# Fitting an antibody to the SIPA1L3 PDZ domain

An arginine stands out on a helix of this target, a positive charge at a site otherwise rich in acidic and hydrophobic side chains. The target is the PDZ domain of human signal-induced proliferation-associated 1-like protein 3 (SIPA1L3), and the binder is an antibody Fv. All structures here are computed, and each effect on binding reflects how a model judges the predicted interface, with nothing measured.

Target sequence: DMTLRRNGLGQLGFHVKYDGTVAEVEDYGFAWQAGLRQGSRLVEICKVAVVTLTHDQMIDLLRTSVTVKVVIIPPFE

Starting design: VH: QVQLQQSAAELARPGASVKMSCKASGYLFTMVAMHWVKQRPGQGLEWIGYIDPYTGKIEYNQNFKDKTTLTADKSSSTAYMQLNSLTSEDSAVYYCARDYFGRAFKYWGQGTLVTVSA VL: DIVLTQSPASLAVSLGQRATISCRASESINPGGGNFLNWFQQTPGQPPKLLIYGTSKLMSGVPARFSGSGSGTDFSLNIHPMEEDDTAMYFCQQLSGGRSTFGGGTKLEIK

Computed backbone of the complex, before any changes:
């Protein structure tokens, strides 16, 4: 439910664990400004449910899409 | 937790090659570039280059372009650096360091000491 | 590549006093252009530890007595008050487009 942009170095401004949990968010980067916070859980990436993706497929989407649309569950749910 | 575990110290002769490793854990290895840094005893830090494990893109400091080869193995989450044609000038501690959103090197390995002696 | 010149090369400071380390860049460092100036502390036998990134942003767990400032080509690291644990080498670093350079280092010790 948010669209993430890449900075001038091609980076989305966050890192995830293998289970889709957001482990790090760059302070005041594009992801932070979009509302992404540490502890959020990605449930969709580019309209594909994360539970249907292999780790390699998840990385492919995060590394290659021009803009990345995600649906997340905020921390503490 | 992000951890970078480097291989053991190397003792080598002039003219030889050594290959050291940096095993990453605690994050998705192919999402983030890995950098390498040289530090001669009692000296400052010198950036060697980086590898992007996803694309295989490599950037070298010009001073190291003919000296070093950077590779990465996605299946083992390990980055490698090979030093060729060793001389006494190559005796140093070599660190791997992970990129932090293109702004800094937040995570460092413990270093691999290379000693080149006749 | 951007050359970083640190001064002084060596500095002795009495406990409780202020230590100031300078880093001058050969070209302007502007965060808006994707250039970042960082500070590291290193004790013997250990890898460098990131203290400050982006000129003045203090890393989590770094004591508030450390601060960074500067713009353009002139940057500084301040330590106040100086404590025994602050005896170390200090390096500035520039990072831009994945490429990096380091200053020559400053040895800081208790007077």
């Amino acid at each position: 439910d948010m669209t993430l942009r890449r900075n001038g170095l091609g980076q989305l401004g966050f890192h995830v664990k293998y289970d889709g949990t957001v482990a790090e968010v760059e302070d005041y980067g594009f992801a932070w400004q979009a509302g992404l916070r540490q502890g959020s859980r990605l449930v969709e990436i580019c309209k594909v449910a994360v539970v249907t993706l292999t780790h390699d497929q998840m990385i492919d989407l995060l590394r290659t899409s021009v803009t990345v649309k995600v649906v997340i569950i905020p921390p503490f749910e | 937790q992000v951890q970078l575990q480097q291989s053991a110290a190397e003792l080598a002769r002039p003219g030889a090659s050594v290959k050291m490793s940096c095993k990453a854990s605690g994050y998705l290895f192919t999402m983030v570039a890995m950098h390498w840094v040289k530090q001669r005893p009692g000296q400052g830090l010198e950036w060697i280059g980086y590898i992007d494990p996803y694309t295989g893109k490599i950037e070298y400091n010009q001073n190291f372009k003919d000296k070093t080869t950077l590779t990465a193995d996605k299946s083992s989450s390990t980055a490698y650096m090979q030093l060729n044609s060793l001389t006494s000038e190559d005796s140093a501690v070599y660190y791997c360091a992970r990129d932090y959103f293109g702004r800094a090197f937040k995570y460092w390995g413990q270093g691999t000491l290379v000693t080149v002696s006749a | 590549d951007i050359v970083l010149t640190q001064s002084p090369a060596s500095l002795a400071v009495s406990l409780g006093q202020r230590a100031t380390i300078s880093c001058r860049a050969s070209e302007s460092i502007n965060p808006g252009g994707g250039n970042f100036l960082n500070w590291f502390q290193q004790t013997p036998g250990q890898p460098p530890k990131l203290l400050i990134y982006g000129t003045s942003k203090l890393m989590s767990g770094v004591p508030a007595r450390f601060s960074g400032s500067g713009s353009g080509t002139d940057f500084s690291l301040n330590i106040h008050p100086m404590e025994e644990d602050d005896t170390a080498m200090y390096f500035c670093q520039q990072l831009s487009g994945g490429r990096s350079t380091f200053g020559g280092g400053t040895k800081l010790e208790i007077k």

Numbering runs sequentially along each chain, without an antibody numbering scheme. Antibody residues are marked heavy or light, and all others belong to the target.

That arginine, Arg63, begins in a salt bridge with heavy Asp52, while heavy Met31 and heavy Tyr54 lie against its helix. Elsewhere, heavy Leu28 covers Val16, Lys17 and Tyr18, and CDR-H3 sets heavy Phe101 across the strands, with basic residues nearby pairing with Glu24 and Glu26.

## Heavy Gly102Ser

The first variant carries heavy Gly102Ser and is predicted to bind about as tightly as the starting design. This CDR-H3 glycine hydrogen-bonds to Gln11 through its backbone. Serine also bonds to Gln11, but heavy Asp99 stops doing so, which suggests little net gain. The starting design stays.

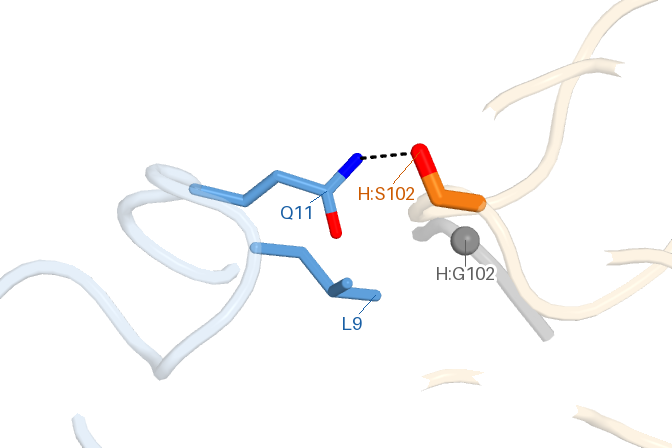
Heavy Gly102Ser beside Leu9 and Gln11, with the old side chain gray, the new one orange and target residues blue. Throughout, dashed lines are the polar contacts of just the one model drawn; the description keeps to bonds found in a majority of the models.

## Heavy Tyr54His and light Phe36Tyr

Given heavy Tyr54His and light Phe36Tyr, the variant is expected to fall short of the starting design. In CDR-H2, the tyrosine lies against Ile59, Asp60, Arg63 and Thr64 and hydrogen-bonds to Asp60. The smaller histidine keeps that bond but packs only against Ile59 and Arg63, and heavy Met31 trades Arg63 for His15. Light residue 36, in CDR-L1, goes from having no lasting contact to grazing Leu9. Thinner coverage of the helix may matter, but the mutations cannot be separated. Both are dropped.

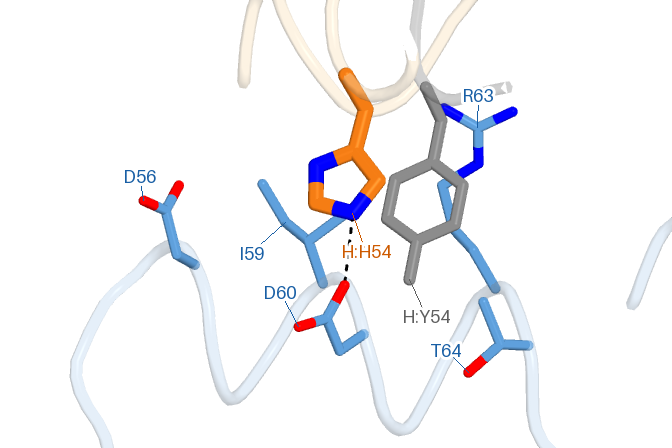
Heavy Tyr54His near Ile59, Asp60, Arg63 and Thr64.

## Heavy Phe101Thr and heavy Arg103Lys

Together, heavy Phe101Thr and heavy Arg103Lys probably impair binding severely. The phenylalanine spans Gly13, Phe14, His15, Glu24, Val25 and Glu26, and the arginine forms a salt bridge with Glu26. The variant cannot be placed reliably on the target, so its contacts are unknown. Threonine is plausibly too small to replace a ring covering so much surface, though this pair alone cannot assign blame. Neither is kept.

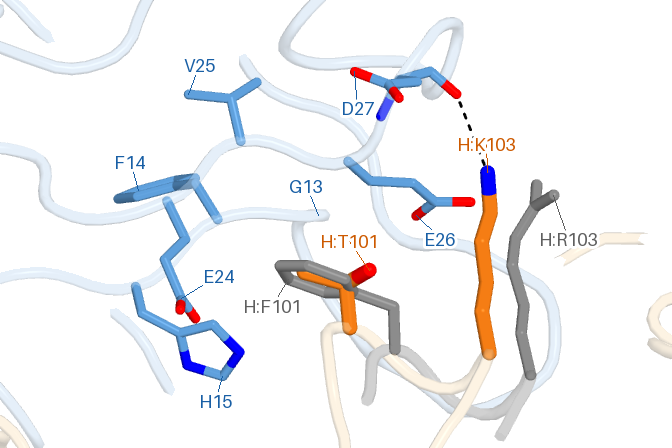
Heavy Phe101Thr and Arg103Lys near Phe14, His15, Glu24 and Glu26.

## Heavy Thr30Arg

With heavy Thr30Arg, predicted target binding is enhanced. The CDR-H1 threonine offers a backbone hydrogen bond to Arg63. Arginine retains it, lays its long stem against Ile59 and forms a salt bridge with Asp56. These additions seem to outweigh the loss of the bond between heavy Gly102 and Gln11. This becomes the best design so far.

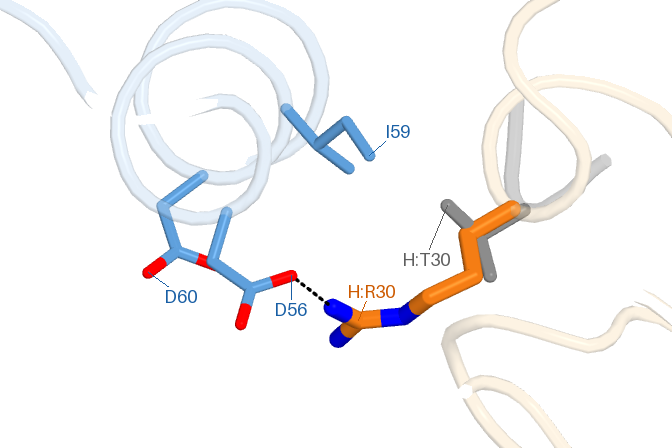
Heavy Thr30Arg beside Asp56, Ile59 and Asp60.

## Heavy Arg30Val and heavy Phe101Lys

The combination of heavy Arg30Val and heavy Phe101Lys appears highly detrimental to predicted binding, and no dependable complex emerges. Valine has no charge for Asp56, and lysine lacks the flat face that phenylalanine presents to the strands. Either loss could be responsible, and both mutations are discarded.

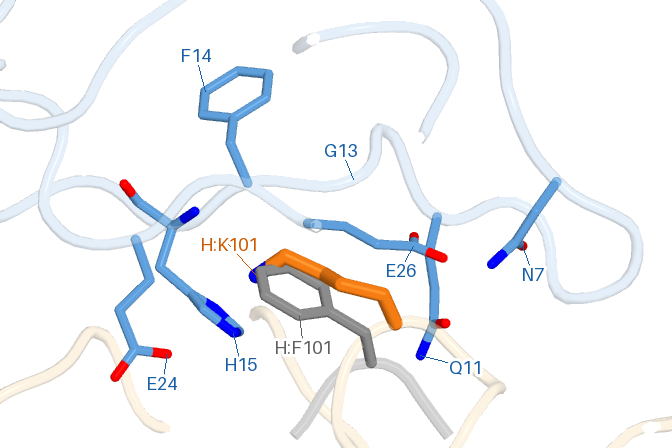
Heavy Phe101Lys near Gly13, Phe14, His15, Glu24 and Glu26.

## Heavy Arg30Asn

Here heavy Arg30Asn is evaluated alone, and the model gives a looser binder than the best design so far. Asparagine preserves the contact with Ile59 and the backbone bond to Arg63, but loses the salt bridge with Asp56. That points to the charge pair as the likely source of arginine's advantage, and arginine stays.

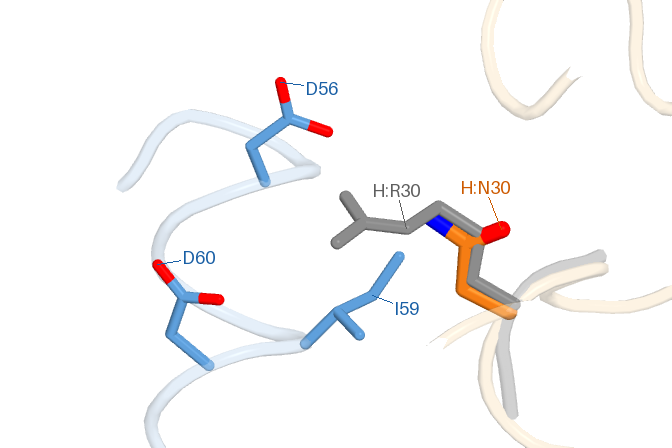
Heavy Arg30Asn beside Asp56, Ile59 and Asp60.

## Heavy Tyr27Arg and heavy Arg30Lys

Given heavy Tyr27Arg and heavy Arg30Lys, binding is expected to fall far below that of the best design so far. The CDR-H1 tyrosine only brushes Val16 and Tyr18, and lysine conserves the charge that faces Asp56, yet the model finds no trustworthy arrangement. The contacts do not explain this, although an aromatic residue here can help support the loop itself. Neither mutation is carried forward.

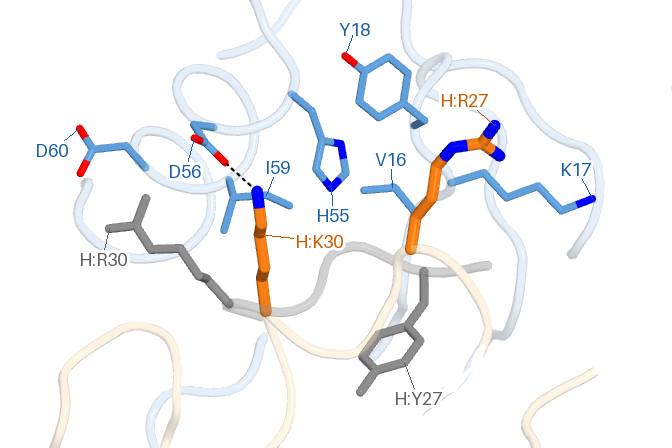
Heavy Tyr27Arg and Arg30Lys near Val16, Tyr18, Asp56 and Ile59.

## Heavy Asp52Asn and heavy Arg98Tyr

Heavy Asp52Asn with heavy Arg98Tyr probably weakens binding greatly. The aspartate pairs with Arg63 and the CDR-H3 arginine with Glu24, whereas neither neutral replacement holds onto the target. Heavy Arg30 also loses its bond to Arg63, and heavy Met31 shifts from Leu62 and Arg63 toward His15 and Val16. The salt bridges may help keep the antibody aligned, though their separate contributions are unknown. The charged residues remain.

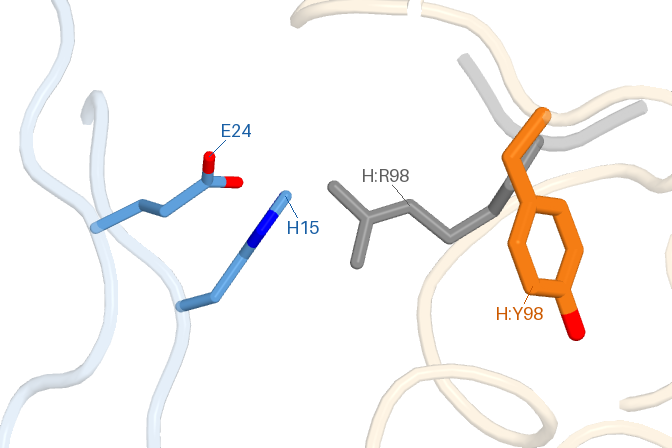
Heavy Arg98Tyr near His15 and Glu24.

## Heavy Tyr54Gln

In the heavy Tyr54Gln variant, predicted binding is roughly preserved. Glutamine still rests against Ile59 and Arg63 but gives up Thr64 and Asp60, hydrogen bond included. Meanwhile, heavy Leu28 gains a backbone-to-backbone bond with Val16, which may compensate. Neither the ring nor its bond to Asp60 seems indispensable, but without a clear gain, tyrosine stays.

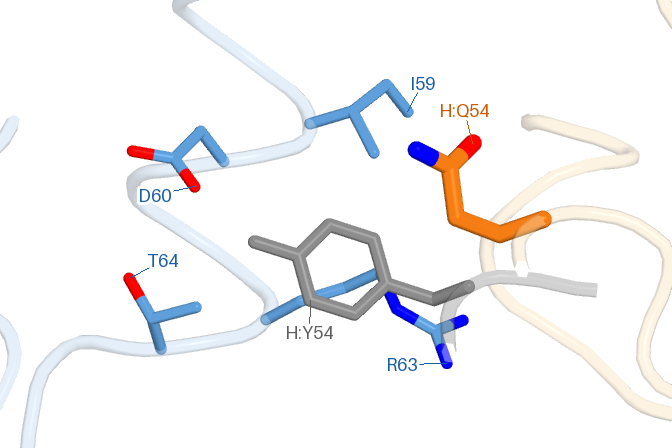
Heavy Tyr54Gln near Ile59, Asp60, Arg63 and Thr64.

## Heavy Gly102Lys

Heavy Gly102Lys appears beneficial to binding in the model. Glycine by now makes only glancing contact with Leu9 and Gln11, while lysine packs against both. It forms no salt bridge, so its long hydrocarbon stem may supply what the short serine could not. Heavy Leu28 and heavy Tyr100 also gain hydrogen bonds to the backbones of Val16 and Asp27, respectively, while heavy Arg103 loses its packing against Glu26. This is now the best design so far.

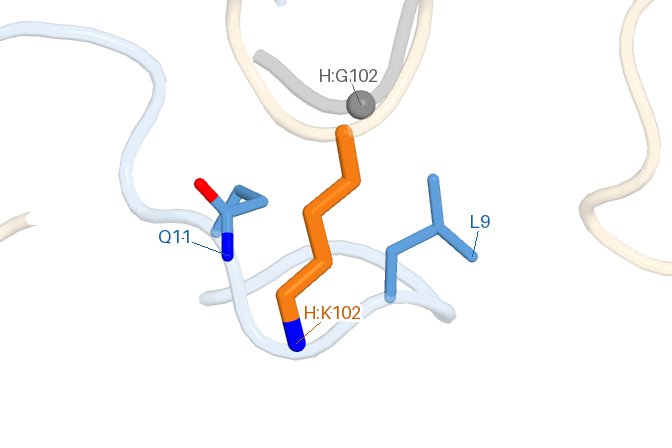
Heavy Gly102Lys beside Leu9 and Gln11.

## Heavy Leu28Phe

The mutation under evaluation is heavy Leu28Phe, and the resulting antibody is predicted to bind more loosely than the best design so far. In CDR-H1, leucine sits against Val16, Lys17, Tyr18 and Ile59. The bulkier ring reaches His55 and Met58 but loses Lys17 and the backbone bond to Val16. Heavy Lys74 also parts from Asp56, and heavy Tyr100 from Glu24. The ring may fit poorly between strand and helix, and it is not kept.

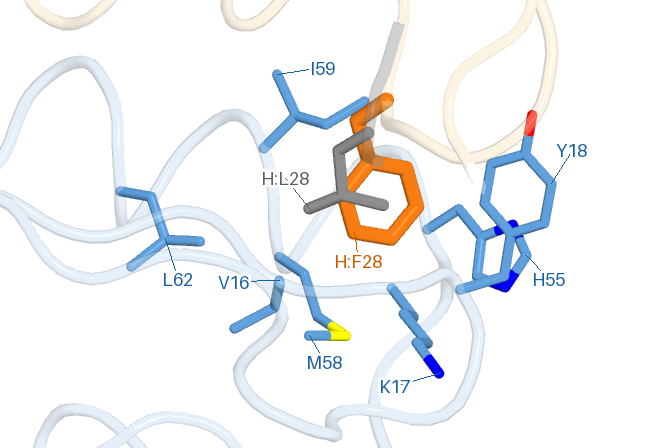
Heavy Leu28Phe among Val16, Lys17, Tyr18, His55, Met58 and Ile59.

## Heavy Arg103Lys

Given heavy Arg103Lys alone, the variant is expected to roughly equal the best design so far. Lysine maintains the salt bridge with Glu26 and adds contact with Leu9, so either positive side chain seems to serve. This makes heavy Phe101Thr the likelier cause of the earlier paired setback, although the background has since changed. Arginine is retained.

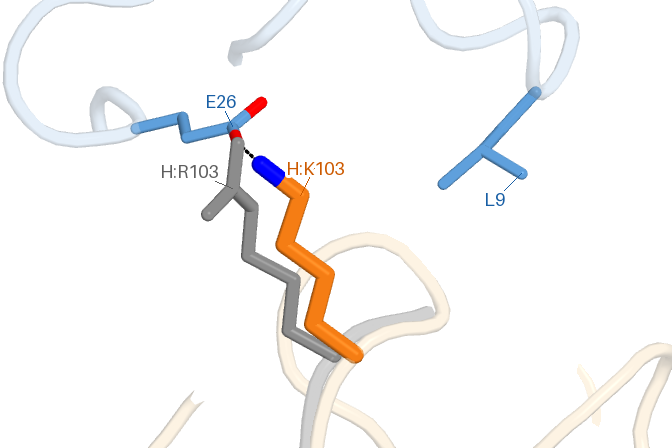
Heavy Arg103Lys near Leu9 and Glu26.

## Heavy Leu28Gly and heavy Met31Phe

Heavy Leu28Gly and heavy Met31Phe together probably do great harm to binding. Glycine keeps the backbone bond to Val16 but loses all of leucine's packing. Phenylalanine meets Ile59 and Leu62, as methionine does, but misses Arg63. Heavy Arg30 lets go of Ile59 and Arg63, and heavy Tyr54 of Thr64. New CDR-H3 contacts with Gln11 and Glu26 evidently do not compensate. An emptied space, a rigid ring or both may unsettle CDR-H1, and the pair is dropped.

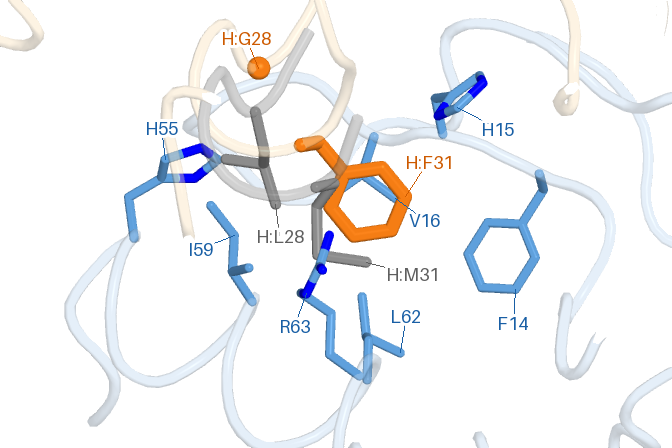
Heavy Leu28Gly and Met31Phe near Val16, Ile59, Leu62 and Arg63.

## Heavy Tyr54Leu

With heavy Tyr54Leu, computed binding is sharply diminished. Like glutamine, leucine keeps only Ile59 and Arg63, so its own contacts do not explain the difference. This time, however, Arg63 loses its salt bridge with heavy Asp52 and its bond with heavy Arg30, and heavy Met31 leaves Leu62. Heavy Phe101 gains a backbone bond to Gln11. A branched, wholly nonpolar side chain may disturb the polar network around Arg63. Tyrosine stays.

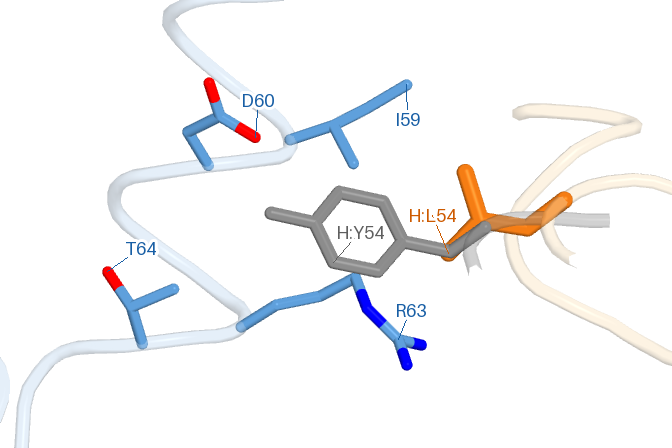
Heavy Tyr54Leu near Ile59, Asp60, Arg63 and Thr64.

## Heavy Leu28Ile and light Met59Ala

The pairing of heavy Leu28Ile and light Met59Ala appears favorable for predicted binding. Isoleucine covers the same Val16, Lys17, Tyr18 and Ile59 as leucine. Light residue 59, in CDR-L2, has no lasting target contact before or after. The backbone bond to Val16 and the salt bridge between heavy Lys74 and Asp56 disappear, as with heavy Leu28Phe, so those losses need not be costly. The contacts do not account for the gain, and neither mutation can claim it alone. Both are carried forward.

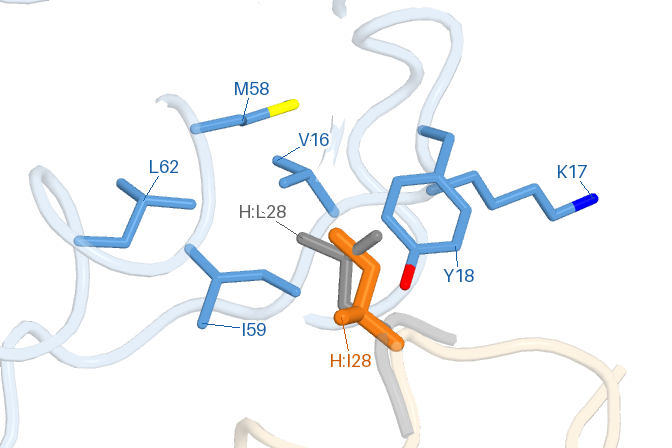
Heavy Leu28Ile among Val16, Lys17, Tyr18 and Ile59.

## The resulting design

The best design overall combines heavy Leu28Ile, Thr30Arg and Gly102Lys with light Met59Ala. It is predicted to bind far better than the starting design, with a confidently modelled interface.

Final design: VH: QVQLQQSAAELARPGASVKMSCKASGYIFRMVAMHWVKQRPGQGLEWIGYIDPYTGKIEYNQNFKDKTTLTADKSSSTAYMQLNSLTSEDSAVYYCARDYFKRAFKYWGQGTLVTVSA VL: DIVLTQSPASLAVSLGQRATISCRASESINPGGGNFLNWFQQTPGQPPKLLIYGTSKLASGVPARFSGSGSGTDFSLNIHPMEEDDTAMYFCQQLSGGRSTFGGGTKLEIK

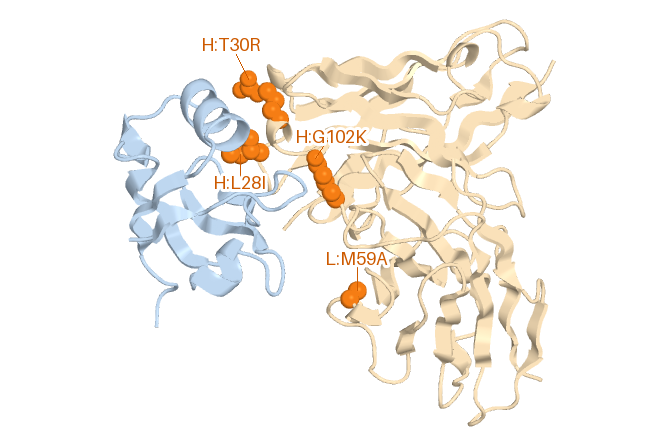
The whole final complex, with the target pale blue, the binder pale orange and side chains that differ from the start as orange spheres.

## What this target wants

Along the helix, the predictions favor arginine at heavy 30 to reach Asp56, supported by heavy Met31 against Ile59, Leu62 and Arg63, and heavy Asp52 paired with Arg63. Heavy 54 accommodates tyrosine or glutamine. Between helix and strand, a medium-sized aliphatic residue suits heavy 28.

Across the strands and loops, they favor keeping the broad ring of heavy Phe101, with heavy Arg98 facing Glu24 and either arginine or lysine at heavy 103 facing Glu26. Lysine at heavy 102 adds packing against Leu9 and Gln11.

The predictions argue against leucine at heavy 54, phenylalanine at heavy 28 and asparagine at heavy 30. They also discourage replacing heavy Phe101 or heavy Tyr27, neutralizing heavy Asp52 and heavy Arg98, or combining glycine at heavy 28 with phenylalanine at heavy 31, although those warnings rest only on paired mutations.